The target, a bacterial DNA-binding protein: MKYLIDTHIFLWMLFDETKLTEQAKKILSNINNEIYISLVSYWEISLKFSIGKIELEGIKPDELPDKAKDLGIQLLKITEYEVSTFYKLPRFEHKDPFDRLIIWQAINNNLILISKDKNFEDYLKFGLRLL

The starting antibody Fv: VH: EVQLVESGGGLIQPGGSLRLSCVVSGFTLFRLPYSWIRQAPGKGLEWVSVILALGETSYADSVKGRFTISRDSSQNTLYLQMNSLRAEDTAVYYCARDLFSRHAWGQGTLVTVSS VL: DIQMTQSPSPLSASVGDRVTITCQASQDISKKLNWYQQKPGKAPKLLIHDAEYLQAGVPSRFSGSGSGTDFTFTISSLQPEDIATYYCQQFYSTPWTFGGGTKVEIK

The site combines nonpolar helix residues of the target (M13, L14, F15, L28, L71) with charged neighbours (E17, E22, E63, K67, D70) and accessible backbone around N30 and G72. The heavy-chain CDRs make most of the contacts. Numbering is sequential along each chain. All structures and binding effects here are model predictions, and experiments might show otherwise. Each design is compared with its parent, the best design so far.

Heavy-chain F30→W + R31→G comes with light-chain D50→S. F30 hydrogen-bonds through its backbone to target S29, R31 bonds to the backbone of target L28, N30, N33, L71 and G72, and D50 grazes target I59. The design is a far poorer predicted binder and cannot be placed reliably. Loss of the arginine's hydrogen bonds is a plausible cause, though the other substitutions may contribute.

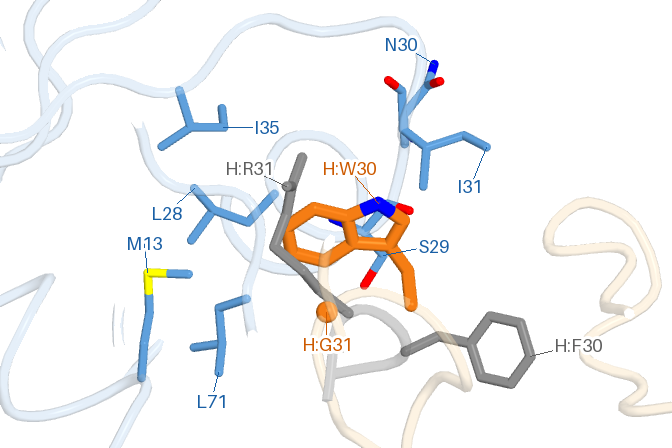
Heavy-chain R31→G + F30→W laid onto the parent's pose, with old side chains gray, new ones orange and target residues, including L28, S29 and L71, blue. These views use one predicted model apiece and draw its polar contacts as dashes; the discussion ignores those that don't recur across predictions.

Heavy-chain L29→S + L32→D + L52→E replaces leucines lying against target M13 and L28, L71, and D70, respectively. A poorer predicted binder results. S29 and D32 only brush the target, and E52 has no lasting contact. Polar side chains probably cover this surface badly, and target D70 may repel the acids.

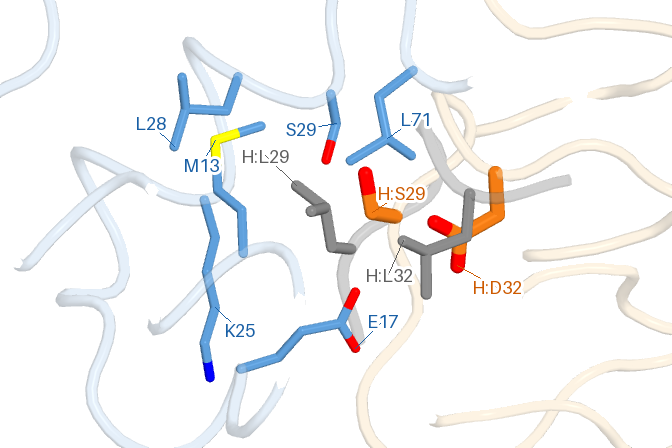
Heavy-chain L29→S + L32→D with target M13, L28 and L71.

In heavy-chain L29→F + P33→A, the leucine rests on target M13 and L28, and the proline skims D70 and L71. This is a poorer predicted binder. The pose shifts, F29 only grazes target K25 and S29, and heavy-chain T28 loses its bond to target E17. The ring may be too bulky for the leucine's place.

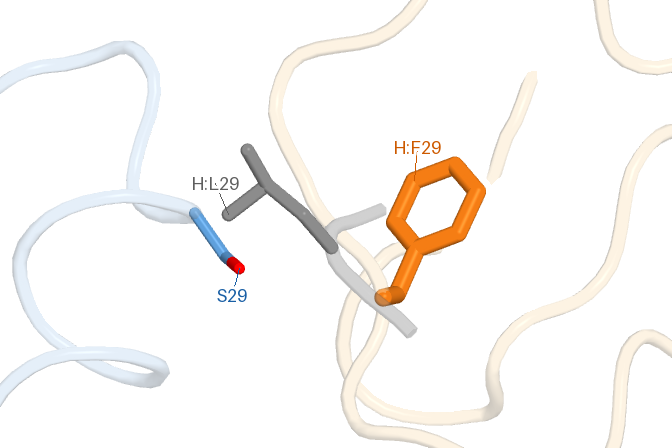
Heavy-chain L29→F near target S29, with the parent laid onto the new pose.

Heavy-chain P33→D + L52→D + S101→K changes two residues beside target D70 and a serine bonded to target E57. The combination makes a far poorer predicted binder. No dependable pose emerges, so repulsion between the new aspartates and D70 remains a conjecture.

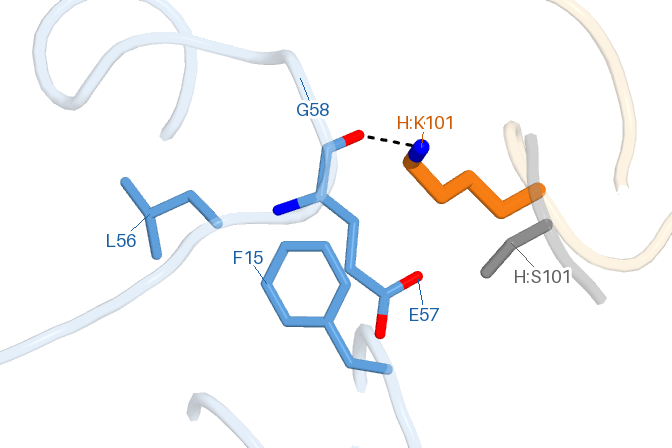
Heavy-chain S101→K with target F15 and E57.

Heavy-chain L32→S + L99→F replaces leucines touching target L71 and L14, respectively. The design is a better predicted binder and becomes the parent. S32 largely lets go of L71, while F99 spans target L14, K67, D70 and L71. The broader ring plausibly accounts for the gain, although neither substitution is tested alone.

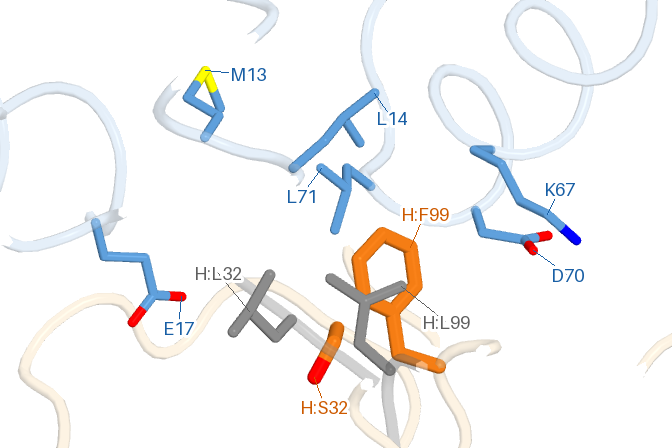
Heavy-chain L99→F + L32→S with target L14, K67, D70 and L71.

In heavy-chain F27→R + D98→L, the phenylalanine now only skims target E17, and the aspartate has no stable target partner. A better predicted binder emerges, and both substitutions are kept. The backbone of R27 bonds to target K25, while L98 stays off the target. Added positive charge may suit this acidic site, but the contacts explain little.

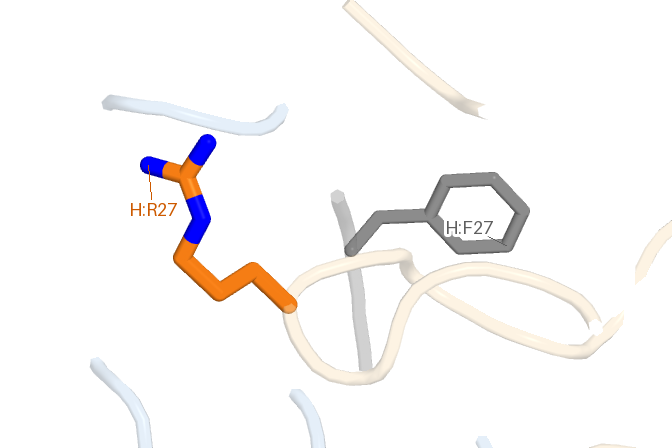
Heavy-chain F27→R, with the parent laid onto the new pose and no target residue near enough to draw.

Heavy-chain S101→L accompanies light-chain I29→V + W96→Y. The serine now merely brushes target E57, and neither light-chain residue holds a target contact. This design, a better predicted binder, is the new parent. L101 lies against target F15, and heavy-chain T28 bonds to target E17, although heavy-chain R97 loses its salt bridge there. Nonpolar contact may help, as may indirect effects of the light-chain changes.

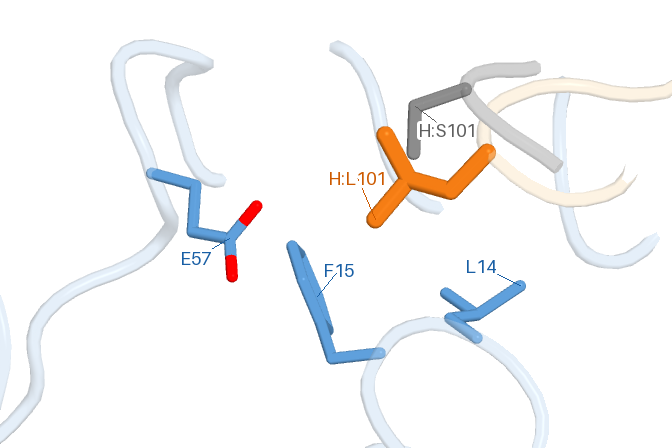
Heavy-chain S101→L with target L14, F15 and E57.

Heavy-chain L29→D + A53→K alters the leucine on target M13 and L28 and the alanine on target L71. The result is a far poorer predicted binder. K53 still reaches L71, but D29 gives up the leucine's packing and sits near target E17. Lost nonpolar contact and charge repulsion probably act together.

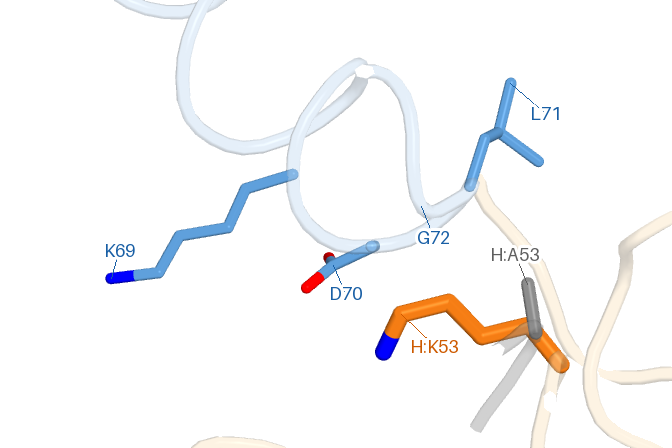
Heavy-chain A53→K with target D70, L71 and G72.

Heavy-chain R27→F + F99→L + L101→S restores starting residues. In the parent, R27 forms a salt bridge with target E22, F99 spans target L14 and L71, and L101 meets target F15. Predicted binding is about unchanged. L99 makes only light contact, but F27 rests on target E17, S101 bonds to the backbone of target L14, and heavy-chain R102 engages F15. These contacts may offset the losses. The parent stays.

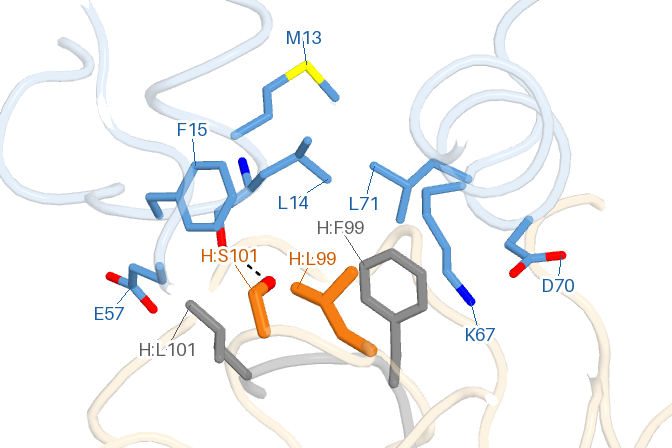
Heavy-chain F99→L + L101→S with target L14, F15 and L71.

Heavy-chain R102→F replaces an arginine that only grazes target M13, E17 and L71. It yields a poorer predicted binder, even though F102 packs against target L14, F15 and E17. A positive charge near E17 may be worth more than the added packing.

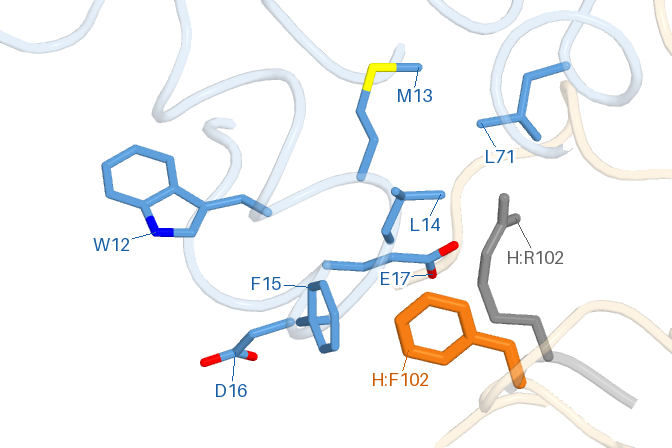
Heavy-chain R102→F with target L14, F15 and E17.

Heavy-chain L29→I reshapes the residue that lies on target M13 and L28 and bonds through its backbone to E17. The design is a comparable predicted binder, and the parent is retained. I29 preserves those contacts and adds target L20 and K25, suggesting that either branched aliphatic side chain fits.

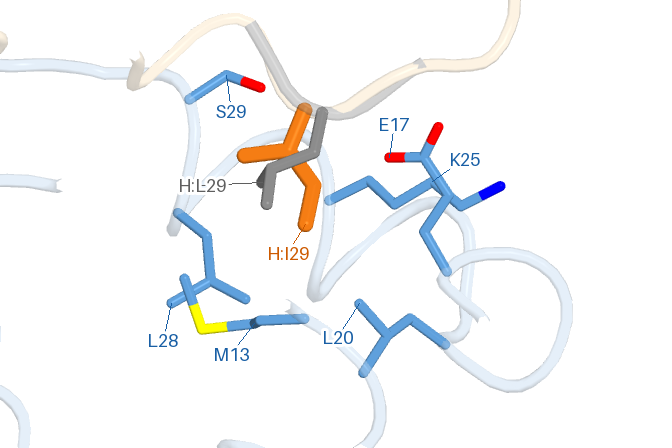
Heavy-chain L29→I with target M13, L20, K25 and L28.

Heavy-chain R27→Q + F99→L changes the partner of target E22 and the ring across target L14, K67, D70 and L71. This makes a far poorer predicted binder. Q27 has only glancing contacts, and L99 just reaches L71. Both parent residues were replaced earlier without net cost, so context seems to matter: here the compensating contacts of heavy-chain F27 and S101 are absent.

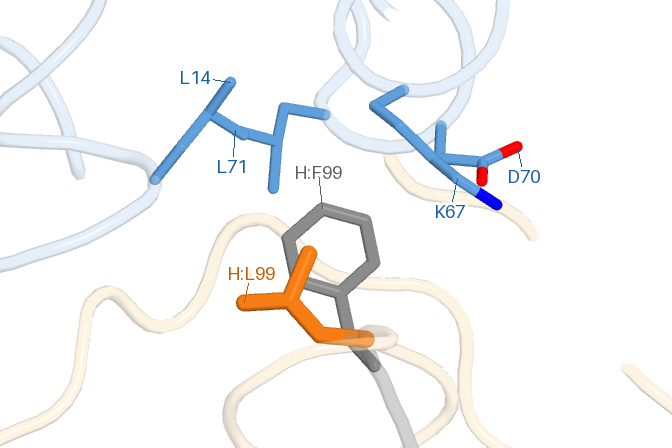
Heavy-chain F99→L with target L14, K67, D70 and L71.

In heavy-chain F30→E + R31→Q, the phenylalanine rests on target S29, and the arginine bonds to target backbone around N30 and G72. The design is a far poorer predicted binder, with no trustworthy pose. Shorter, neutral glutamine probably cannot reproduce the arginine's bonds, though losing the ring may also matter.

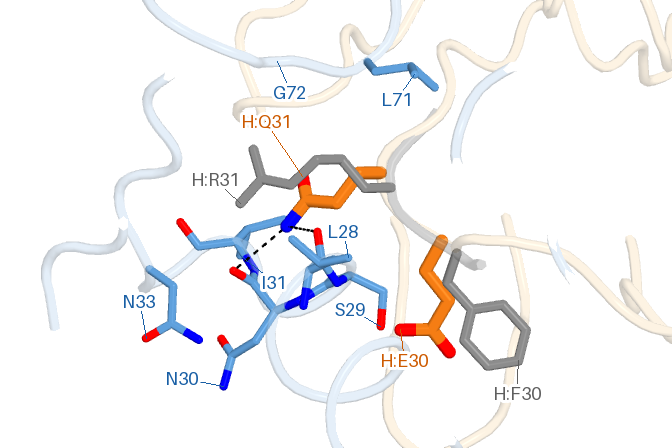
Heavy-chain R31→Q + F30→E with target S29, N30, N33 and G72.

Heavy-chain R27→H + T28→R replaces residues that bond to target E22 and E17, respectively. A poorer predicted binder follows. Both new side chains merely skim target K25, suggesting that moving an arginine one position along cannot make up for well-placed polar bonds.

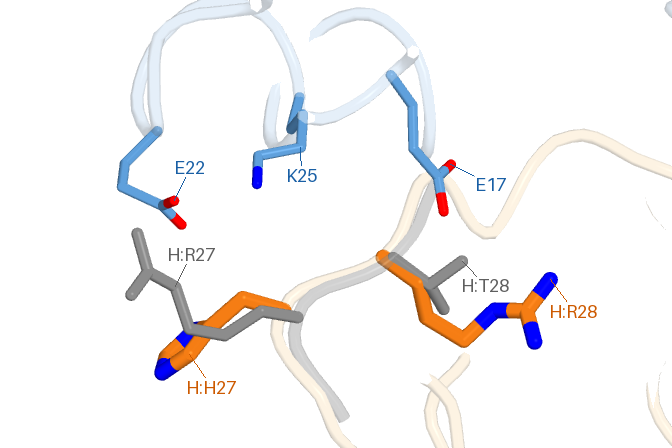
Heavy-chain T28→R + R27→H with target E17, E22 and K25.

Heavy-chain F99→S + R102→N changes the ring over target L14 and L71 and the arginine near target E17. The pair gives a far poorer predicted binder. S99 loses steady contact, and N102 only brushes E17. Uncovering the nonpolar patch and removing a positive charge are both likely costs.

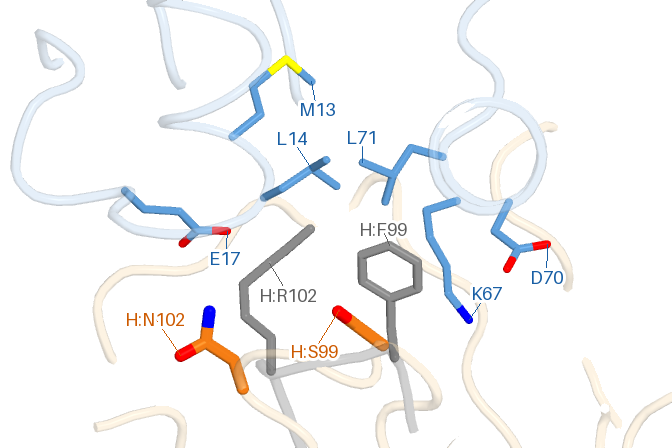
Heavy-chain F99→S + R102→N with target L14, E17 and L71.

Heavy-chain L29→F + F99→R replaces the residues covering target M13 and L28, and L14 and L71. This is a poorer predicted binder. R99 forms a salt bridge with target E17 and bonds to the backbone of M13 and L14, but F29 loses the leucine's packing. That repeated loss points to a poor fit for the ring, while the arginine's own effect is unresolved.

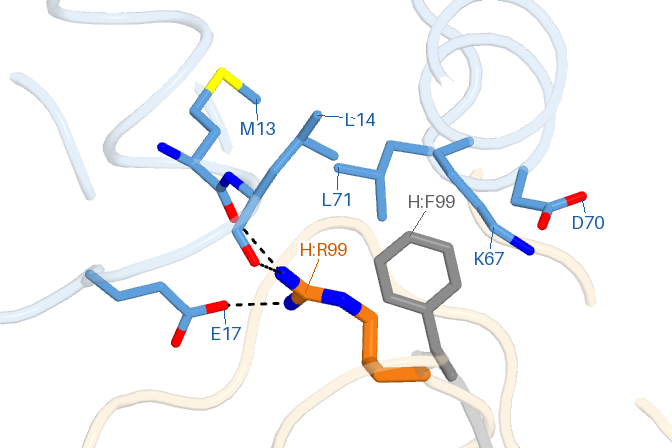
Heavy-chain F99→R with target M13, L14, E17 and L71.

Heavy-chain F100→L trims a side chain touching target L14, F15, I59 and K67. The design is a better predicted binder and is kept. L100 retains all but I59, while heavy-chain R31 gains packing against target L28 and I31, and heavy-chain L52 against target D70. The smaller residue may let these loops settle closer, although light-chain salt bridges to target D66 and K67 are lost.

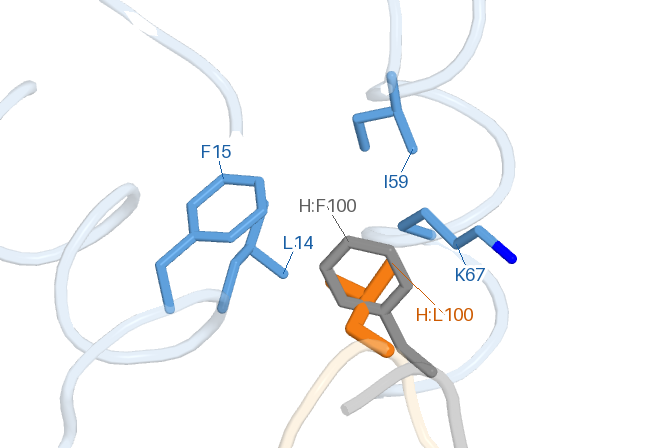
Heavy-chain F100→L with target L14, F15, I59 and K67.

This design is the best overall and a far better predicted binder than the start. It carries heavy-chain F27→R + L32→S + D98→L + L99→F + F100→L + S101→L and light-chain I29→V + W96→Y.

Its sequence: VH: EVQLVESGGGLIQPGGSLRLSCVVSGRTLFRSPYSWIRQAPGKGLEWVSVILALGETSYADSVKGRFTISRDSSQNTLYLQMNSLRAEDTAVYYCARLFLLRHAWGQGTLVTVSS VL: DIQMTQSPSPLSASVGDRVTITCQASQDVSKKLNWYQQKPGKAPKLLIHDAEYLQAGVPSRFSGSGSGTDFTFTISSLQPEDIATYYCQQFYSTPYTFGGGTKVEIK

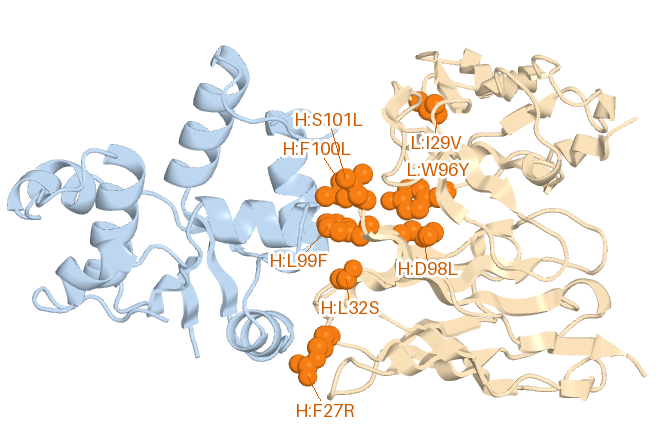
The final complex, with the target pale blue, the antibody pale orange and side chains that differ from the start as orange spheres.

The predictions favor an interface carried by heavy-chain CDR-H1 and CDR-H3. In CDR-H1, they favor leucine or isoleucine at 29 against target M13 and L28, and F30 beside an R31 that bonds to target backbone, though those two were only changed together. R27 and T28 add polar bonds to target E22 and E17. In CDR-H3, they favor phenylalanine at 99 across target L14 and L71, with leucine tolerated in some contexts, leucine over phenylalanine at 100, and arginine over phenylalanine at 102, near target E17.

The features to avoid, mostly inferred from combined substitutions, are aromatic or polar residues at heavy-chain 29, loss of heavy-chain R31, a small polar residue at heavy-chain 99, and acids facing target E17 or D70.